# Reading an antibody interface on a Vibrio HPr domain

An arginine stands on a helix of our target, an HPr domain-containing protein from Vibrio, and both chains of an antibody Fv reach toward it. Every structure and binding effect here is computed, and none is measured.

The target sequence, possibly one domain of the protein: MKTIDITVRAEDGLHARPAAALVKICSKMNSDIRIENGEKSCNAKSMMGVLKLGVKKGTVIRLTVDGGDEDINFTELTSKFDSLVNAL

The starting Fv: VH: QVQLPESGPRLVKPSETLSLTCSVSGESISNEFYLWTWIRQHPGKGLEWIGNILVVGTTNYSPSLKTRLTISIDTSKNQFYLRLNSATAADTAVYYCARLNLNLDPELEPDSGINVWGQGTTVTVSS VL: DIVMTQSPLSLPVTPGEPASISCRSSQSLLLLEGDDLLDWYLQKPGQSPQLLIYLASNRASGVPDRFSGSGSGTYFTLKISRVEAEDVGVYYCMQDIGARPTFGQGTKVEIK

A model of the two together, with the target as the first chain:
Amino acid sequence: MKTIDITVRAEDGLHARPAAALVKICSKMNSDIRIENGEKSCNAKSMMGVLKLGVKKGTVIRLTVDGGDEDINFTELTSKFDSLVNAL
Amino acid sequence: QVQLPESGPRLVKPSETLSLTCSVSGESISNEFYLWTWIRQHPGKGLEWIGNILVVGTTNYSPSLKTRLTISIDTSKNQFYLRLNSATAADTAVYYCARLNLNLDPELEPDSGINVWGQGTTVTVSS
Amino acid sequence: DIVMTQSPLSLPVTPGEPASISCRSSQSLLLLEGDDLLDWYLQKPGQSPQLLIYLASNRASGVPDRFSGSGSGTYFTLKISRVEAEDVGVYYCMQDIGARPTFGQGTKVEIK
């Protein structure tokens, strides 16, 4: 299990477009992937779950990748996060 | 054969609320990848995005209308709504409801973007 | 908000000839590798707009192959290889990479 805390810097937070992109990438991975915003938590493969987290600009989320090709999937997600979310 | 008929009063008096209903026909409104969208077009002018709503209730509004605008959704009626308070003559336009498809994989679902449009309804704000 | 600028704003054409419309954005529209979130729409006289091109270069269902889209990042082009009379109307580009989609000003294509 690999975990990282990430600050969302995008003005509109984790809005519909980056949420859809994140779900698309995570859905192709053979790991269990979770996102936490404080006490809220979701499966990162669920669009409904990601949207209900209410991630705003400045929110620190916790990303967890567990099982499967864990190391490969964690590296891919963390390396692409800024282009998926924080770039816009 | 998805259709998005708009309905509501075609004449609105200044200072009153402009209210429209979009009825989603031929599919369930409950799709997590669809942005249910309002767009308007002033006489002789281009397209203006007004706002949208996701089935979870999250909304986004045009900055110029944000203080007067409410978009809501009722999944049990398969409808979403536009409410624009304090109408003025500048709000006279054709109003479209539309479906924006967020899916990014054409192999799974073609036609991302606004792939279904209503026929439009003209609303006139005049005394 | 992301500003979309179209050129030309008016495009008189002769049937059978090619036409080209450009669209420039104030920010990159590239989200994922190969995914530019730029669409093209056509509004024919008296009709609702219709989707022509999505993700910069994909023709929407039912759109003739004389329409093609190209470009990436901040500059995009819609081409009509041979204009037909039914192609008259106003063409709009739109970005939907941000939280608030925005349209270009429109390009009116008409027979001269």

H: and L: mark the antibody's heavy and light chains, and unprefixed residues belong to the target. Numbering is sequential along each chain. The arginine is R17, flanked by H15, A16, A20 and A21, while M47, M48 and L51 form a hydrophobic patch nearby. Each step makes a replacement in the parent, the best design so far, and is judged against it.

## Step 1: L:A99->Q

What would you expect L:A99->Q to do to the strength of binding, if anything? Probably nothing, the prediction says.

This CDR-L3 alanine rests against D12 and H15. Glutamine keeps both contacts and adds a backbone hydrogen bond with D12, but L:R100 loses its salt bridge to that aspartate. The gain and loss may cancel, and the parent stays.

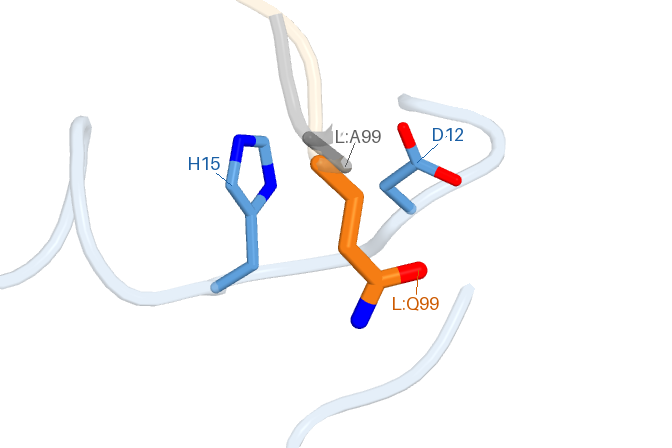
L:A99->Q beside D12 and H15, with the old side chain gray, the new one orange and target residues blue. These views use one predicted model apiece and draw its polar contacts as dashes; the text counts only contacts that most of the models share.

## Step 2: L:L32->I

Does L:L32->I compromise binding? No, predicted binding is intact.

Either isomer at this CDR-L1 position meets L84. Elsewhere, CDR-H3 gains contacts with R17 and K24, while H:L35 leaves A16 and H:V56 leaves L51. The reshuffling brings no net benefit, so leucine remains.

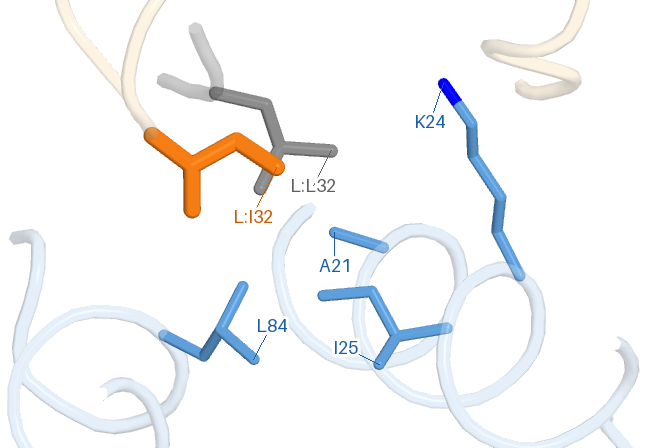
L:L32->I with A21, K24, I25 and L84.

## Step 3: L:I97->V

True or false: L:I97->V would boost affinity for the target. False; computed affinity stays level.

The CDR-L3 isoleucine only grazes H15, R17 and L88. The smaller valine settles against L88 and L:L32 reaches I25, though H:V56 loses K52. The extra carbon seems dispensable, but we keep the parent.

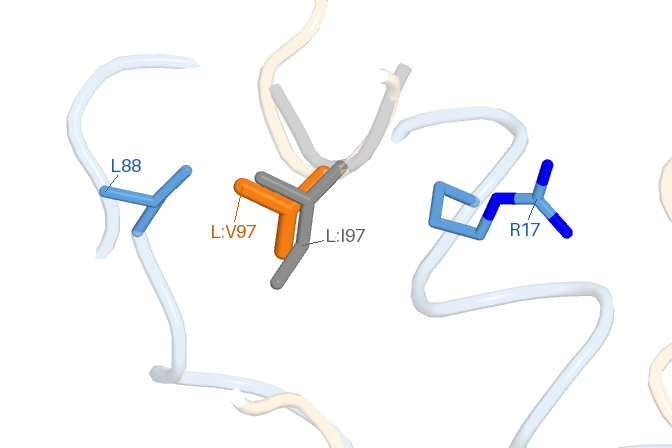
L:I97->V with R17 and L88.

## Step 4: H:L102->R

Suppose H:L102->R were present. Would the antibody become a poorer binder? Yes, a far poorer one in the prediction.

This CDR-H3 leucine covers A16 and makes a backbone hydrogen bond with R17. With arginine, the complex cannot be modelled reliably, so there are no new contacts to read. A positive charge plausibly sits badly on a nonpolar surface beside R17. Leucine stays.

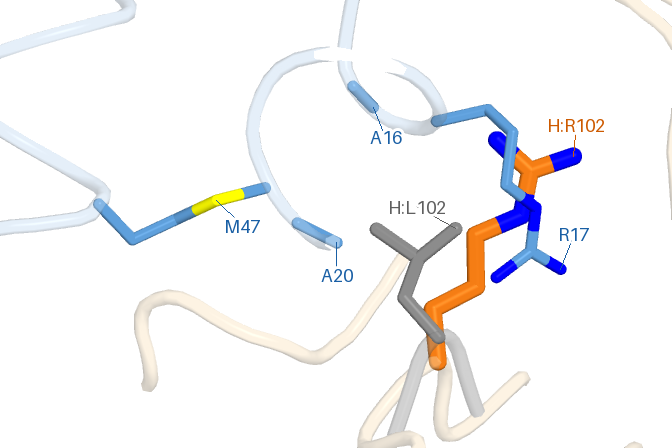
H:L102->R with A16, R17, A20 and M47.

## Step 5: H:L54->V

How would you expect H:L54->V to affect binding, if at all? Probably not at all, by the calculation.

In CDR-H2, leucine spans A16 and L51, whereas the shorter valine reaches only L51. H:L35 also loses A16, but H:L102 picks up R17 and A20, and L:I97 meets L88. These may compensate, and the parent is unchanged.

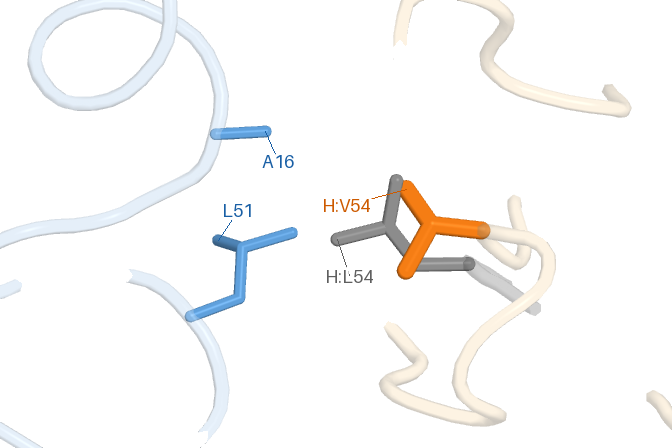
H:L54->V with A16 and L51.

## Step 6: L:I97->L

Tell me if L:I97->L compromises binding. No, modelled binding holds.

Where isoleucine brushes the surface, leucine lies against L88 and makes a backbone hydrogen bond with H15. Three aliphatic residues now perform alike here, suggesting that exact shape matters little. We retain isoleucine.

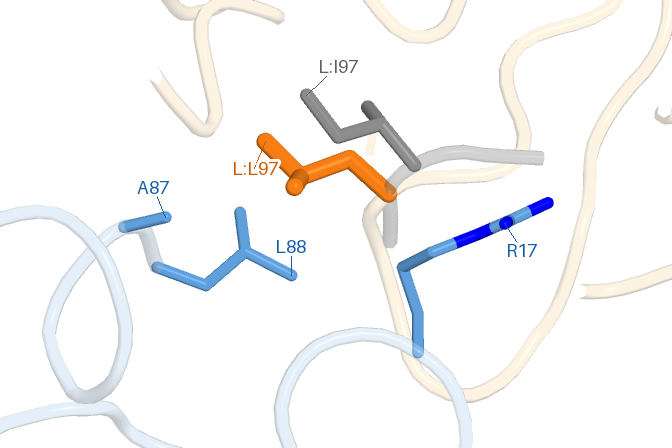
L:I97->L with R17, A87 and L88.

## Step 7: H:L100->F

True or false: H:L100->F would raise affinity. False; predicted affinity is about the same.

This CDR-H3 leucine hardly reaches R17, and phenylalanine makes fuller contact, as aromatic rings often do with arginine. H:L104 gains A20 and a backbone hydrogen bond with K24. However, L:D96 loses its backbone bond with R17, and contacts with A16 and L51 drop away. The trade looks even, and the parent stands.

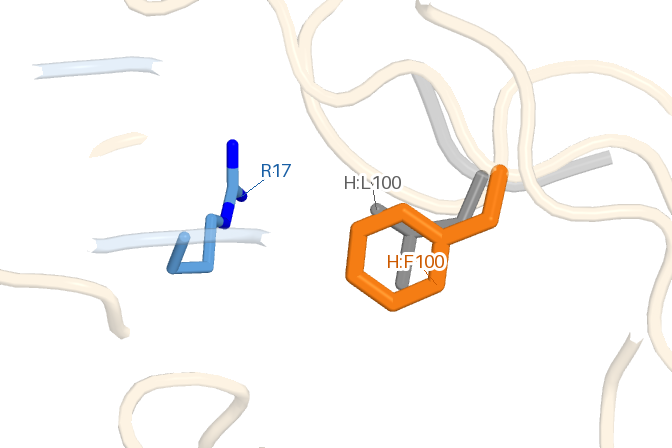
H:L100->F beside R17.

## Step 8: H:F33->W

Suppose we make H:F33->W. Is the antibody a poorer binder? No, it is predicted to be a far better one.

Phenylalanine in CDR-H1 touches only M47. Tryptophan keeps M47 and extends to A20 and V23, so its larger ring probably covers hydrophobic surface that was left open. H:L104 gains A20 and a backbone hydrogen bond with K24, and L:I97 meets L88, while H:E32 gives up its bond to the M48 backbone. Similar gains accompany earlier neutral steps, which points to the ring itself. This design becomes the parent.

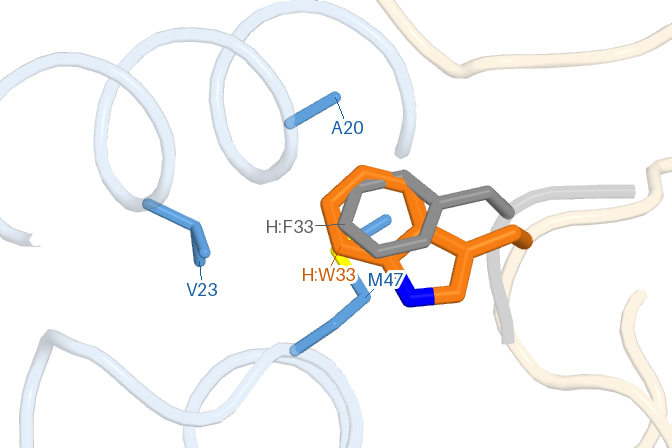
H:F33->W with A20, V23 and M47.

## Step 9: L:D96->S

What should L:D96->S do to the strength of binding? Probably nothing, according to the model.

The CDR-L3 aspartate lies against R17 and forms a salt bridge with it. Serine offers hydrogen bonds instead, through side chain and backbone. A neutral polar partner apparently serves R17 as well as a charged one here. Aspartate is kept.

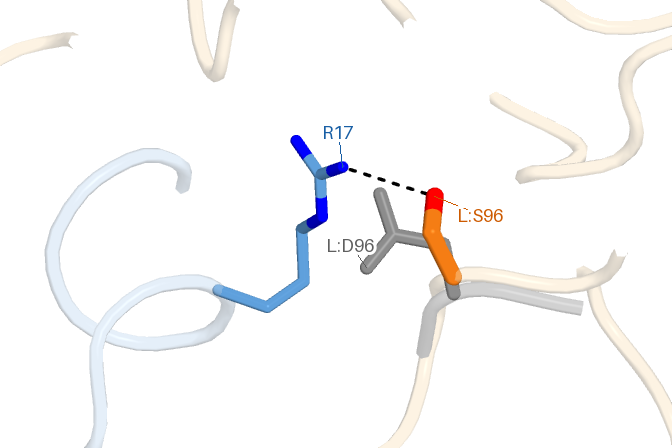
L:D96->S beside R17.

## Step 10: H:L102->M

Is binding compromised by H:L102->M? No, it is computed to be intact.

Leucine in this parent touches A16 and R17. Methionine keeps A16 and the backbone hydrogen bond, and exchanges side-chain contact with R17 for M47. Since arginine fares so badly here, we can infer a preference for an uncharged, hydrophobic side chain. The parent carries on.

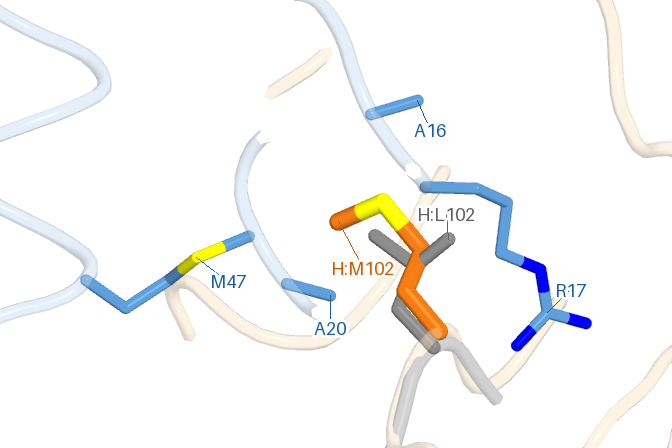
H:L102->M with A16, R17, A20 and M47.

## Step 11: L:A99->L

True or false: L:A99->L would boost affinity. False; predicted affinity falls sharply.

Leucine keeps alanine's contact with D12 but loses H15. Farther off, H:L104 leaves A20 and L:L31 leaves L84. Size alone is an unlikely cause, since glutamine is tolerated in the earlier parent. A branched, nonpolar group may be what suits this polar loop poorly. Alanine remains.

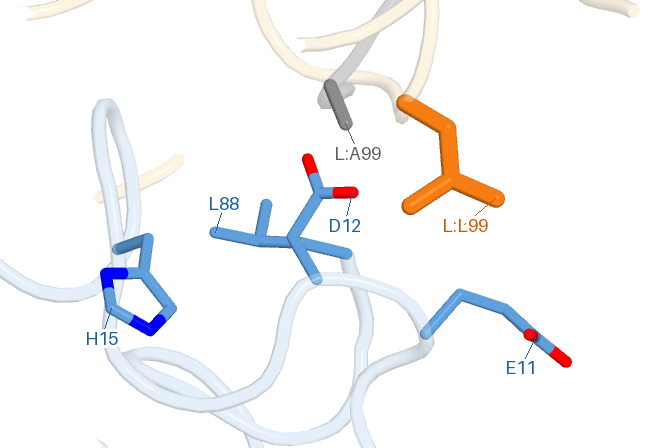
L:A99->L with E11, D12, H15 and L88.

## Step 12: H:N103->T

With H:N103->T present, would this become a poorer binder? No, a better one in the prediction.

Both asparagine and threonine at this CDR-H3 position only skim R17, so the contacts do not explain the gain. Threonine's branched side chain might steady the loop between H:L102 and H:L104, but that is conjecture. The replacement joins H:F33->W in the new parent.

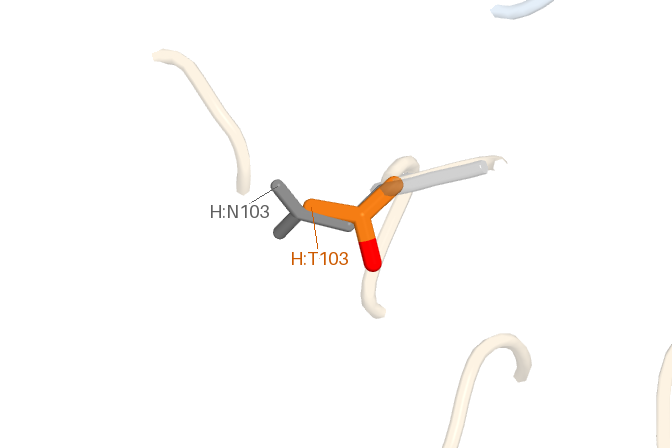
H:N103->T, with no target residue close enough to be drawn.

## Step 13: H:L54->N

What would you expect from H:L54->N, if anything? Probably no change in predicted binding.

Leucine now contacts just L51, and the polar asparagine only brushes L51 and H15. H:V55 gains M48 and H:T103 makes a backbone hydrogen bond with R17, while L:I97 loses its backbone bond with H15. Hydrophobic contact from H:54 appears optional. The parent stays.

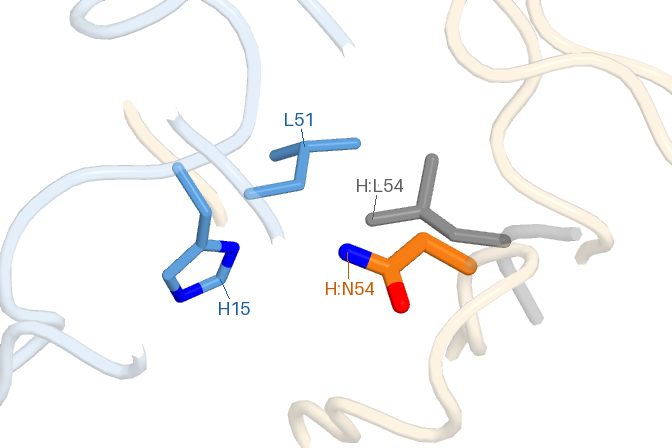
H:L54->N with H15 and L51.

## Step 14: H:L54->Q

Tell me whether H:L54->Q compromises binding. No, it is expected to remain intact.

Glutamine, longer than asparagine, preserves leucine's contact with L51, though the bond between L:I97 and H15 again disappears. With valine and both amides tolerated, this position seems undemanding. We keep leucine.

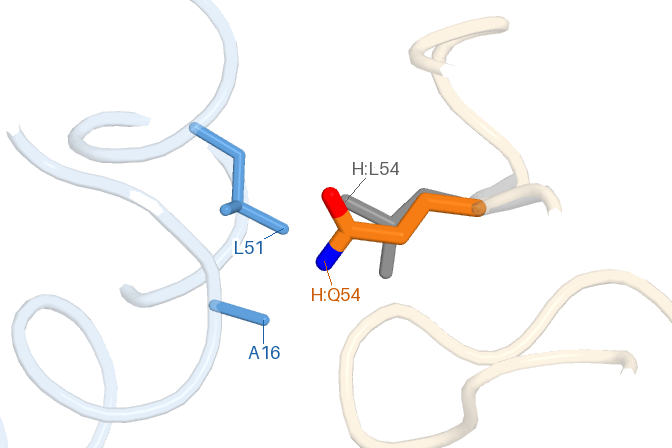
H:L54->Q with A16 and L51.

## Step 15: H:L35->F

True or false: H:L35->F would increase affinity. False; computed affinity drops a long way.

This CDR-H1 leucine is scarcely in contact with A16. Phenylalanine closes the gap, and L:D96 gains a backbone hydrogen bond with R17. But hydrogen bonds from H:S112 to R17 and from L:I97 to H15 are lost. The ring may crowd the neighboring loops, so leucine is retained.

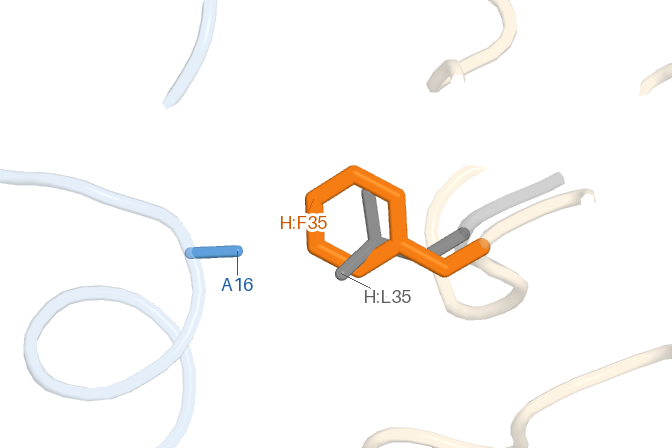
H:L35->F beside A16.

## Step 16: L:L37->Y

Suppose L:L37->Y were present. Would the antibody bind more poorly? Yes, the prediction is for weaker binding.

Leucine and tyrosine at this CDR-L1 position both lie against R17. H:L54 gains A16 and L:D96 a backbone bond with R17, but CDR-H3 suffers: H:L104 leaves A20, H:D105 loses its salt bridge with K28, and H:S112 loses its hydrogen bond to R17. The bulkier ring perhaps displaces that loop. The parent stands.

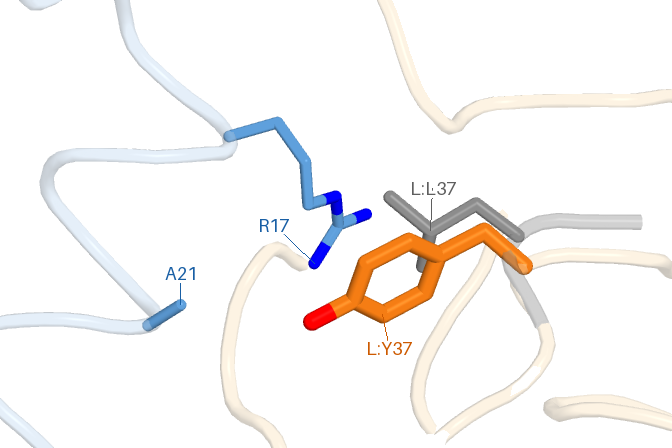
L:L37->Y with R17 and A21.

## What this target wants

The best design carries H:F33->W/H:N103->T. It is predicted to bind far better than the starting Fv, with a confidently modelled interface.

Its sequence: VH: QVQLPESGPRLVKPSETLSLTCSVSGESISNEWYLWTWIRQHPGKGLEWIGNILVVGTTNYSPSLKTRLTISIDTSKNQFYLRLNSATAADTAVYYCARLNLTLDPELEPDSGINVWGQGTTVTVSS VL: DIVMTQSPLSLPVTPGEPASISCRSSQSLLLLEGDDLLDWYLQKPGQSPQLLIYLASNRASGVPDRFSGSGSGTYFTLKISRVEAEDVGVYYCMQDIGARPTFGQGTKVEIK

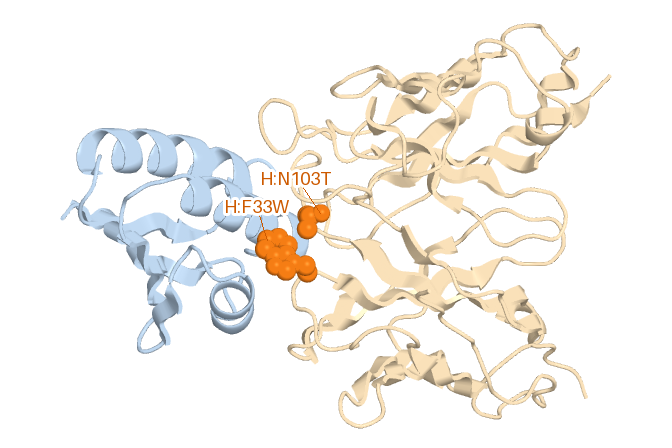
The whole final complex, with the target pale blue, the binder pale orange and the side chains that differ from the start as orange spheres.

The predictions favor a binder that surrounds R17 and covers the hydrophobic surface beside it. H:L102, L:L31 and L:L37 lie against the arginine, while L:D96, H:S112 and backbone bonds from H:N101 and H:L102 supply polar partners. H:L104 covers A20 and A21, H:V56 meets M48 and L51, and L:L32 meets I25 and L84. Around these, L:D35 pairs with K24, H:D105 with K28 and L:R100 with D12, though replacements at those three binder positions are untested.

The clearest predicted preference is for tryptophan at H:33, spanning A20, V23 and M47. Threonine is favored at H:103, leucine or methionine at H:102, and aspartate or serine at L:96. H:54 accepts both aliphatic and amide side chains, and L:32 and L:97 tolerate the aliphatic swaps tried.

The predictions argue against arginine at H:102, leucine at L:99, phenylalanine at H:35 and tyrosine at L:37. They favor extra bulk where it reaches uncovered hydrophobic surface and leaves the network around R17 intact.